# Tuning a minibinder against a DUF2452 protein

The target is a DUF2452 domain-containing protein from Gammaproteobacteria, possibly just one domain of it.

Target sequence: MTNKTKNNSLLPYGTSSSAPAIKLPDLKLFHSERGSIARNYFENAAELLNKEFNELKELSQLNDIVYGASYNFVPRVGQKYHLYQKEDGSYLLSMIENWKTYKFLASVTYTADSVWKRS

Starting minibinder, 92 residues: SLSPAEANQLIQQELIDKAIMRVGAAQELLAFPYILEEDAQNERRRFEEVKAKAAKVKLSAANRKELQELHAEVEKLLQEVERIVAQQKANQ

Computed backbone of the complex, before any changes:
């Protein structure tokens, strides 16, 4: 057995919330103590990549919601706004903090890249 | 890094931006036919906080004039919000 374990499932992720995590190739040569240490290195790196991918996915989903929300102003870079959901399920972006009339979802900040970030 | 003068100008701009946000928030409340009293009270409280922060900062003459005009506009809008809330309570 060698490092020839195939990475047979490098499929695009992010098409659904249940899509599989990014996976490393199977490394069956790491059965010794030093081999186990090396495997931990690669597993930790893969975990970091998966964390970063999940964060990007969550950010993209937030931006889908915010760009689909109703508002009557031009967002200003660096300003915080508040995302609400109306009774009909539609989204509202507002300057009003803690607006009791609607269901609060998140506070968001508009950035110079036109990317909305959770505040 | 920012010089002290550049930092102070950013603080003044932030105060103006916050006042603009209070104008917009009051206008949003007025766009609806019914205003919850708690929402009106919260916007009044936020405006008083914005005024208090602005009172602590030395402003250029131009920024002082602009901020005074914005604060007067927020006051006018919030008085209308509060009048509507009082009318709603009287109609119950």
């Amino acid at each position: 057995m060698t490092n020839k374990t195939k990475n047979n499932s490098l499929l695009p992720y992010g098409t659904s919330s249940s899509a599989p995590a990014i996976k490393l190739p199977d490394l069956k040569l790491f059965h010794s103590e030093r081999g186990s240490i090396a495997r931990n290195y690669f597993e930790n790196a893969a975990e970091l990549l998966n964390k970063e991918f999940n964060e990007l996915k969550e950010l993209s989903q937030l931006n889908d919601i915010v760009y689909g929300a109703s508002y009557n102003f031009v967002p200003r870079v660096g300003q915080k706004y508040h995302l609400y959901q109306k009774e009909d399920g539609s989204y509202l972006l507002s300057m009003i903090e803690n607006w009791k009339t609607y269901k609060f979802l998140a506070s968001v900040t508009y950035t110079a890249d036109s990317v909305w970030k959770r505040s | 890094s920012l010089s002290p003068a550049e930092a102070n100008q950013l603080i003044q701009q932030e105060l103006i931006d916050k006042a603009i946000m209070r104008v917009g928030a009051a206008q949003e409340l007025l766009a609806f036919p019914y205003i919850l009293e708690e929402d009106a009270q919260n916007e009044r409280r936020r405006f008083e906080e914005v005024k208090a922060k602005a009172a602590k900062v030395k402003l250029s003459a131009a920024n002082r004039k602009e901020l005074q005009e914005l604060h007067a506009e927020v006051e006018k809008l919030l008085q209308e919000v509060e009048r509507i809330v009082a009318q709603q309570k009287a109609n119950q």

The target site combines strand residues, including Gln79, Tyr81 and Ser94, with loop residues Phe73, Arg76 and the stretch from Met95 to Tyr102. The binder meets it with helix 1, helix 2 and the loop between them. All structures here are predictions, and every binding outcome is computed from them rather than measured.

Each mutant is made from, and compared with, the best design so far, called the reference.

## 1. D39E

Binder Asp39, on helix 2, rests against target Trp99 and Lys100 and hydrogen-bonds to Thr101 and the Lys100 backbone. With glutamate here, predicted binding is reduced. The mutant cannot be placed reliably. Since the charge is preserved, the extra methylene may push the carboxylate past its partners.

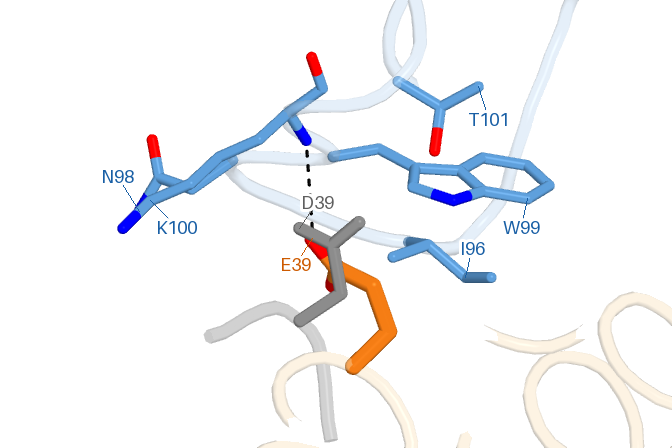
D39E near target Trp99, Lys100 and Thr101, with the old side chain gray, the new one orange and target residues blue. In every panel, a dashed line is a polar contact in that particular model; the description keeps to bonds found in a majority of the models.

## 2. D39Q

The same aspartate, bound to the target's Trp99 to Thr101 segment, becomes a longer, neutral amide. Predicted binding is essentially unchanged, and the reference stays.

Gln39 keeps contact with Trp99 and hydrogen-bonds to the target's Asn98 backbone. Binder Glu38 and Arg46 gain salt bridges to target Lys100 and Glu97, and binder Ile20 reaches Arg76. These gains may offset lost packing by binder Leu29 and Leu36.

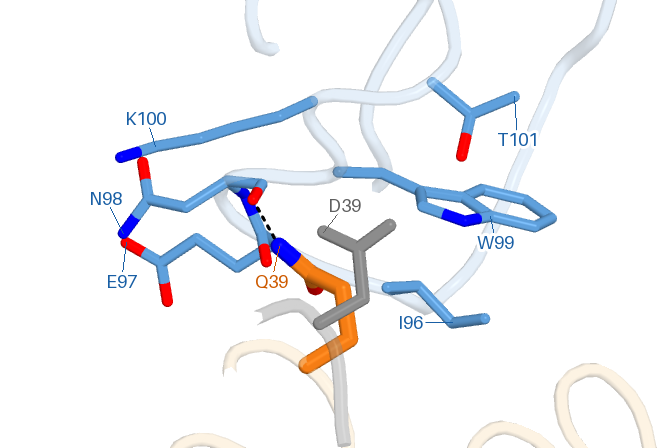
D39Q beside the target loop from Ile96 to Thr101.

## 3. M21I+E38Y

Binder Met21 lies against target Tyr81 and Met95, while binder Glu38 touches Lys100. The calculation disfavors this pair and gives no dependable binding arrangement. Branched isoleucine may fit less well than flexible methionine, or tyrosine may suit the lysine less than an acid does; the effects cannot be separated.

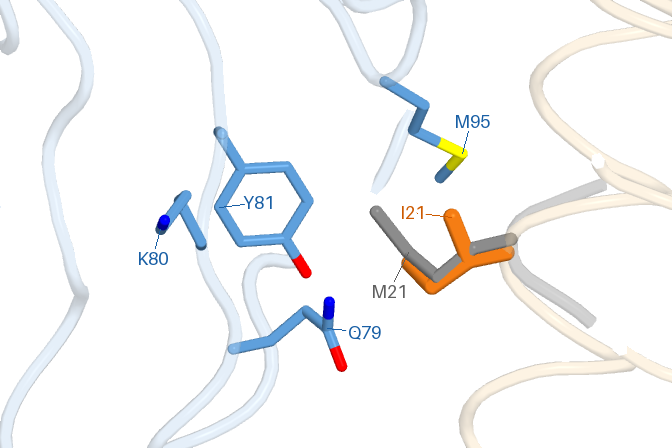
M21I with target Gln79, Lys80, Tyr81 and Met95.

## 4. E28N

Binder Glu28, on helix 1, contacts target Ser94 and Ile96, hydrogen-bonding to Ser94 and the Met95 backbone. Predicted affinity is far lower with asparagine. No well-defined complex emerges, plausibly because a shorter, neutral side chain cannot reproduce those bonds.

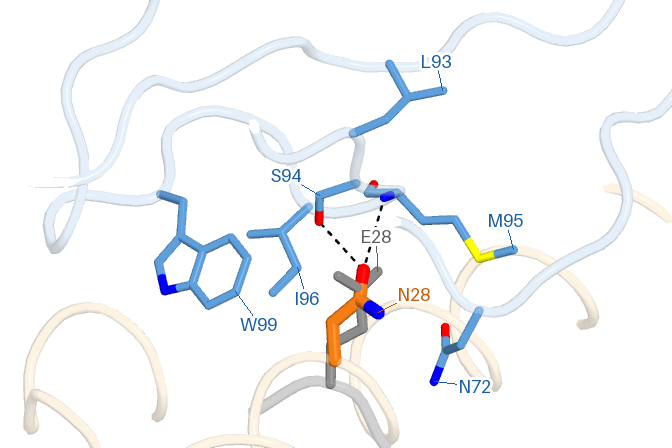
E28N near target Ser94, Met95 and Ile96.

## 5. E28N+L36T

The replacement of Glu28, partner of target Ser94 and Met95, is now combined with a mutation of binder loop residue Leu36, which touches target Lys100 and Thr101. This mutant is expected to be a much weaker binder, and its placement is uncertain. E28N alone causes a large loss, and threonine evidently does not rescue it.

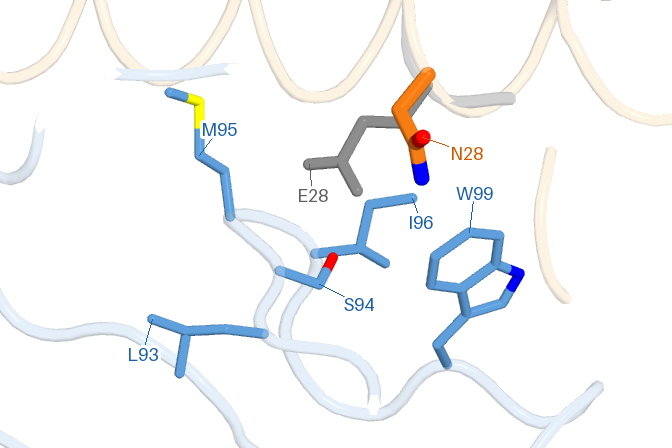
E28N near target Ser94, Met95 and Ile96, with the mutant laid onto the earlier design's pose.

## 6. L36N+V74A

Binder Leu36, against target Lys100 and Thr101, becomes asparagine, and Val74, on helix 3 with no steady target contact, becomes alanine. Predicted binding is improved, and both mutations enter the reference.

Asn36 only grazes Thr101, Ala74 makes no lasting contact, and binder Arg22 loses its hydrogen bond to the target's Met95 backbone. The contacts do not explain the gain, and neither mutation can be credited alone.

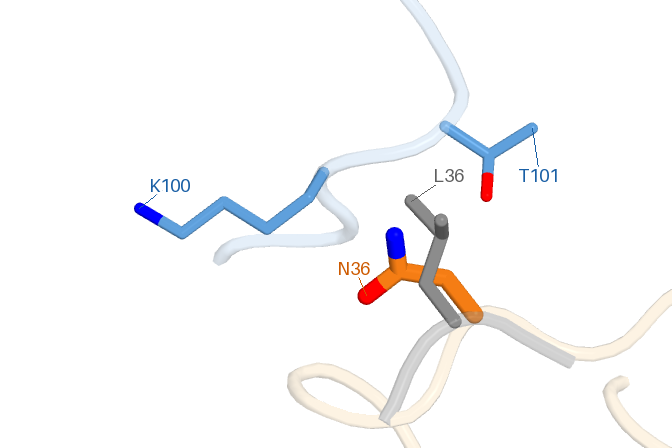
L36N beside target Lys100 and Thr101.

## 7. E28W

In the new reference, binder Glu28 still hydrogen-bonds to target Ser94 and the Met95 backbone. Tryptophan here makes the design far less likely to bind, by the model. No settled arrangement is found; the bulky indole cannot accept hydrogen bonds as a carboxylate does and probably crowds the site.

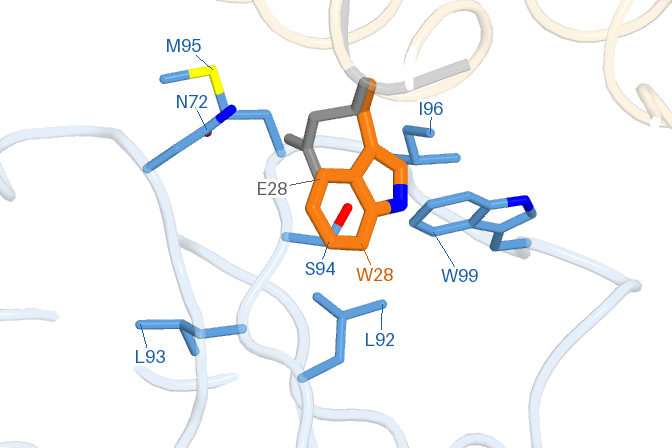
E28W near target Ser94, Met95 and Trp99, with the mutant superimposed on the earlier design's pose.

## 8. D17Q

Binder Asp17, on helix 1, forms a salt bridge with target Arg76. With glutamine, predicted affinity is higher, and this mutant becomes the reference.

Gln17 lies against both Arg76 and Gln79 of the target and hydrogen-bonds to each. Its longer reach and its ability to both donate and accept hydrogen bonds probably outweigh the lost charge pair.

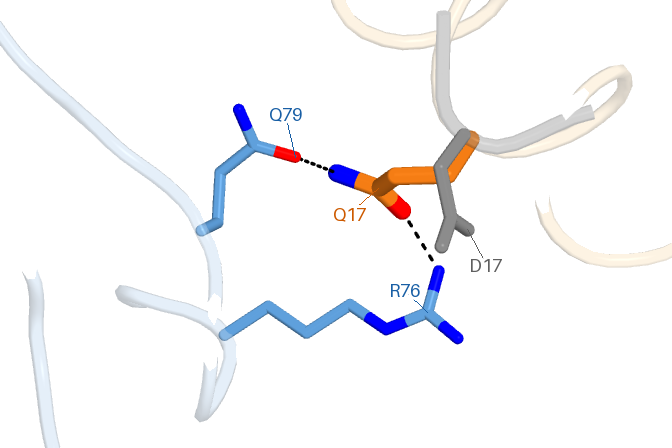
D17Q with target Arg76 and Gln79.

## 9. E38W

Binder Glu38, on helix 2, leans against target Lys100. Substituting tryptophan reduces predicted binding.

Trp38 still touches the lysine, while binder Arg46 trades its hydrogen bond to the target's Glu97 backbone for a salt bridge with that residue. The larger ring finds no additional partner, and removing a negative charge near Lys100 may be the cost.

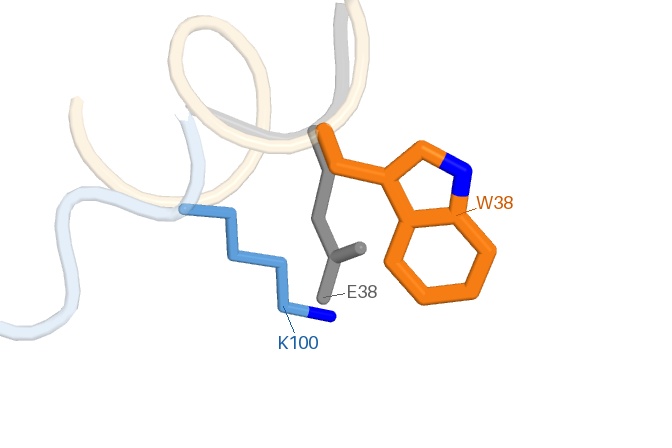
E38W next to target Lys100.

## 10. D39V+E43I

Two acids on binder helix 2 become hydrophobic: Asp39, which bonds to target Lys100 and Thr101, and Glu43, which only brushes Ile96 and Glu97. The calculation strongly disfavors the mutant and cannot position it with confidence. Losing the Asp39 hydrogen bonds is a plausible cause, though this pair alone cannot establish that.

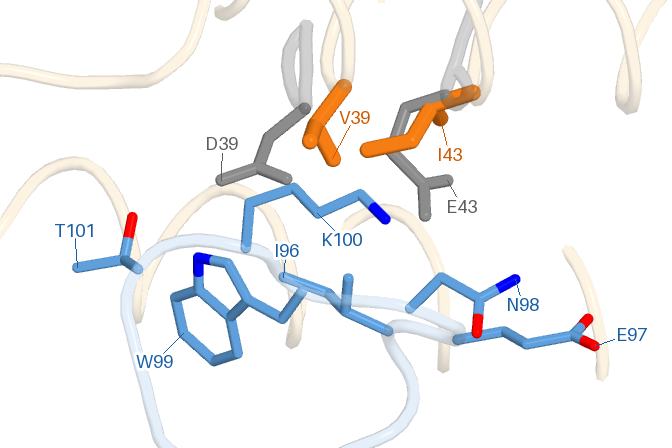
D39V+E43I along target Ile96 to Thr101, with the mutant laid onto the earlier design's pose.

## 11. D39V

Here only binder Asp39 changes, removing the carboxylate that bonds to target Thr101 and the Lys100 backbone. Predicted affinity is much lower.

Val39 retains only the Trp99 contact. New packing of binder Glu28, Phe32 and Glu43 against target Trp99, Leu92 and Ile96, respectively, does not compensate. Valine is thus sufficient for a large loss, probably because its side chain cannot hydrogen-bond to the loop.

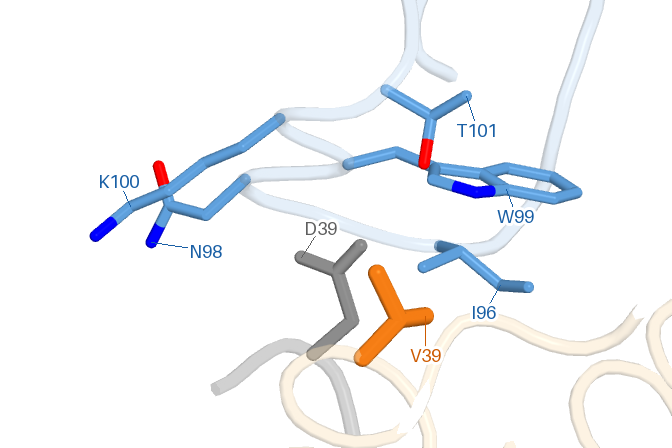
D39V near target Trp99, Lys100 and Thr101.

## 12. F32E

Phe32, in the binder loop, sits against the target aromatics Trp99 and Tyr102. The glutamate mutant is expected to be a stronger binder and becomes the reference.

Glu32 keeps both contacts and adds a hydrogen bond to Tyr102. Its methylenes seem to supply enough packing while its carboxylate engages the tyrosine. An aromatic patch can offer polar partners too.

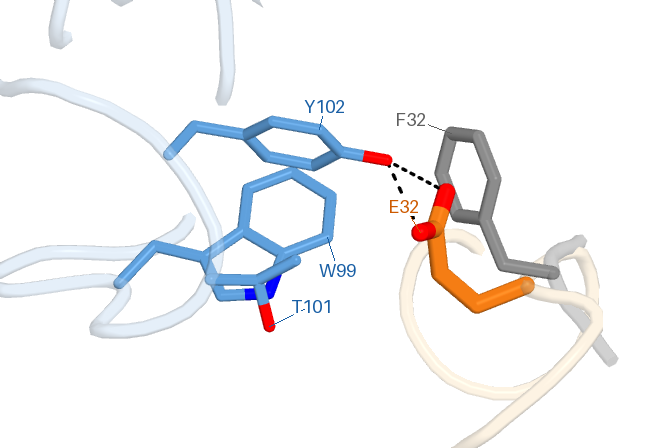
F32E with target Trp99, Thr101 and Tyr102.

## 13. A25M

Binder Ala25, on helix 1, nestles against target Met95 and Ile96. Methionine greatly reduces predicted binding, leaving no reliable model of the complex. The helix probably approaches so closely here that there is room for little more than a methyl group.

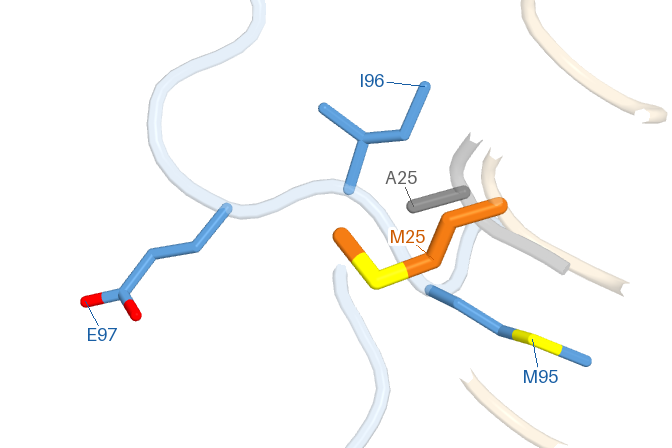
A25M beside target Met95, Ile96 and Glu97.

## 14. E28Q

Binder Glu28, bonded to target Ser94 and the Met95 backbone, becomes an amide of nearly the same shape. By the model, this mutant is far less likely to bind.

Gln28 contacts target Phe73 instead of its former partners. Since asparagine, tryptophan and glutamine all fare badly, the carboxylate itself seems to matter, and matching its reach is not enough.

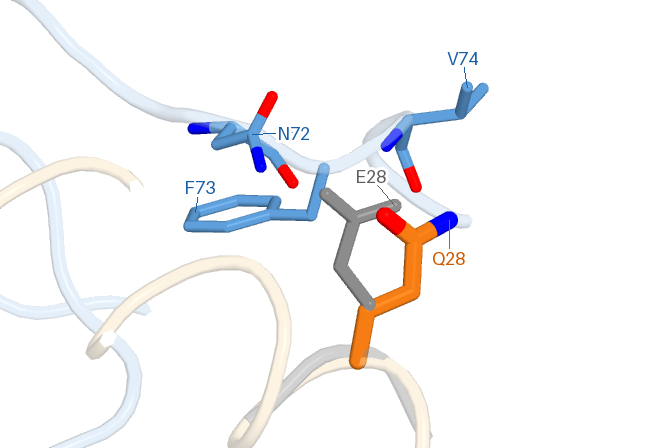
E28Q near target Asn72, Phe73 and Val74, with the old binder laid onto the new pose.

## 15. D39Q+E43G

In the current reference, binder Asp39 hydrogen-bonds to target Trp99, Thr101 and the Lys100 backbone, while binder Glu43 skims Ile96 and Glu97. The double mutant has lower predicted affinity.

Gln39 again touches Trp99 and bonds to the Asn98 backbone, and the salt bridges of mutant 2 return. Gly43 has no steady contact, and binder Arg22 and Ala25 lose their hold on the target's Met95 and Ile96 patch. Glycine may destabilize helix 2, but D39Q was tolerated in a different reference, so the cause is uncertain.

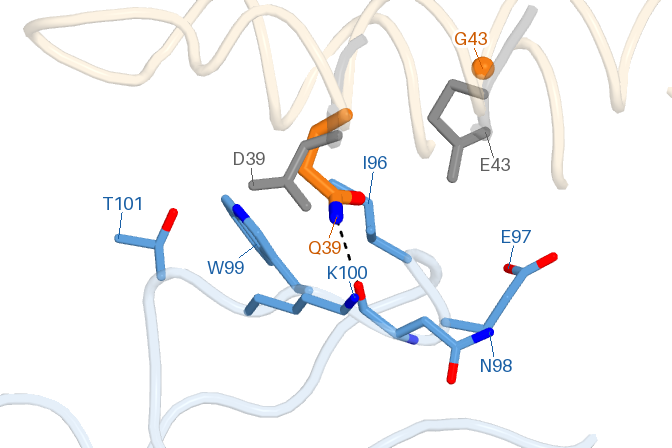
D39Q+E43G along target Ile96 to Thr101.

## 16. I20F+N36T

Binder Ile20, on helix 1, makes only glancing contact with target Met95, as does loop residue Asn36 with Lys100 and Thr101. This pair is strongly disfavored by the calculation.

The binder docks differently: Phe20 contacts target Ser70, Tyr71, Asn72, Leu92 and Trp99, with a backbone hydrogen bond to Asn72, while Thr36 has no stable partner. The new ring may encourage a poorer overall arrangement, although neither mutation is isolated.

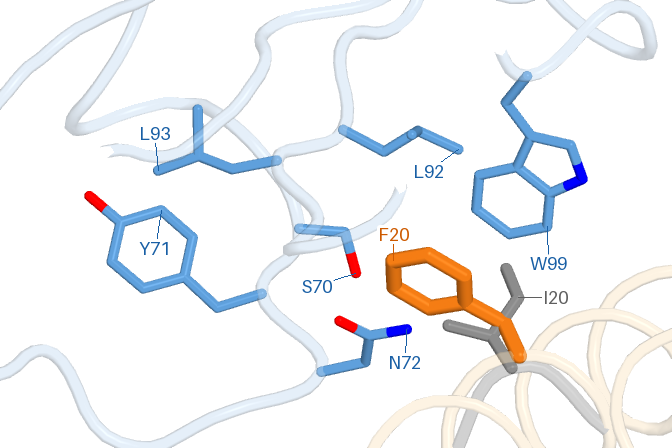
I20F near target Tyr71, Asn72, Leu92 and Trp99, with the old binder superimposed on the new pose.

## 17. D39Y+R46V

On binder helix 2, Asp39 holds target Trp99 to Thr101, and Arg46 lies along target Glu97 and bonds to its backbone. The mutant is expected to be a far weaker binder.

Tyr39 keeps the packing and the Lys100 backbone bond but lacks the hydrogen bonds to Trp99 and Thr101. Val46 loses Glu97, and binder Gln17 and Arg22 let go of target Gln79 and Met95. Either mutation, or both, may drive this loosening across both helices.

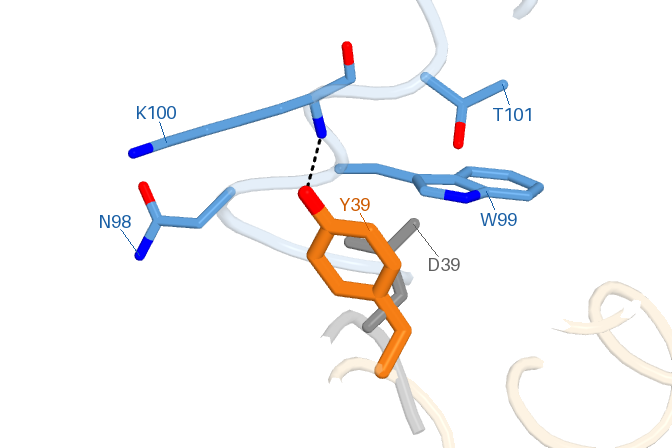
D39Y with target Asn98, Trp99, Lys100 and Thr101.

## The final design and what the target wants

The best design is mutant 12, which carries D17Q+F32E+L36N+V74A. Its predicted binding is greatly improved over the start, and its interface is modelled with confidence.

Final sequence: SLSPAEANQLIQQELIQKAIMRVGAAQELLAEPYINEEDAQNERRRFEEVKAKAAKVKLSAANRKELQELHAEAEKLLQEVERIVAQQKANQ

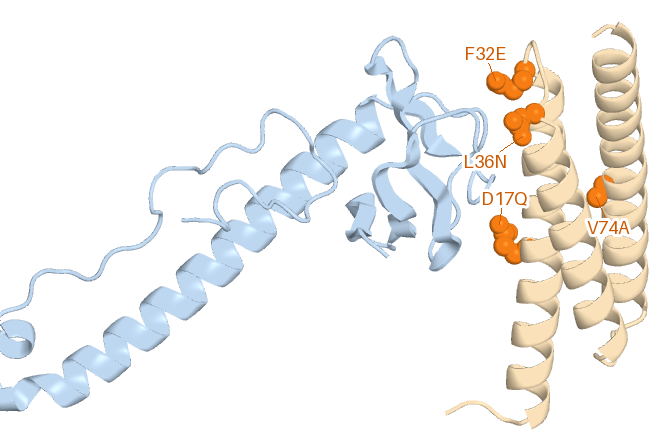
The whole final complex, with the target pale blue, the binder pale orange and side chains that differ from the start as orange spheres.

The predictions favor two acidic anchors on the binder: glutamate at 28, for target Ser94 and the Met95 backbone, and aspartate at 39, for Trp99, Thr101 and the Lys100 backbone. Helix 1 supplies hydrophobic packing through Met21, a small Ala25 and Leu29, which together cover target Tyr81, Met95, Ile96 and Trp99. Binder Arg22 and Arg46 add hydrogen bonds to the target backbone.

Around this core, the calculation favors side chains that both pack and hydrogen-bond: glutamine at 17 for target Arg76 and Gln79, and glutamate at 32 for Trp99 and Tyr102. Glutamate is preferred to tryptophan at 38, beside target Lys100. Binder Asn36 and Ala74 are favored as a pair, for no evident structural reason.

The predictions argue against replacing Glu28, even with glutamine, and against adding bulk at 25. At 39 they disfavor valine and even glutamate, and glutamine at best breaks even.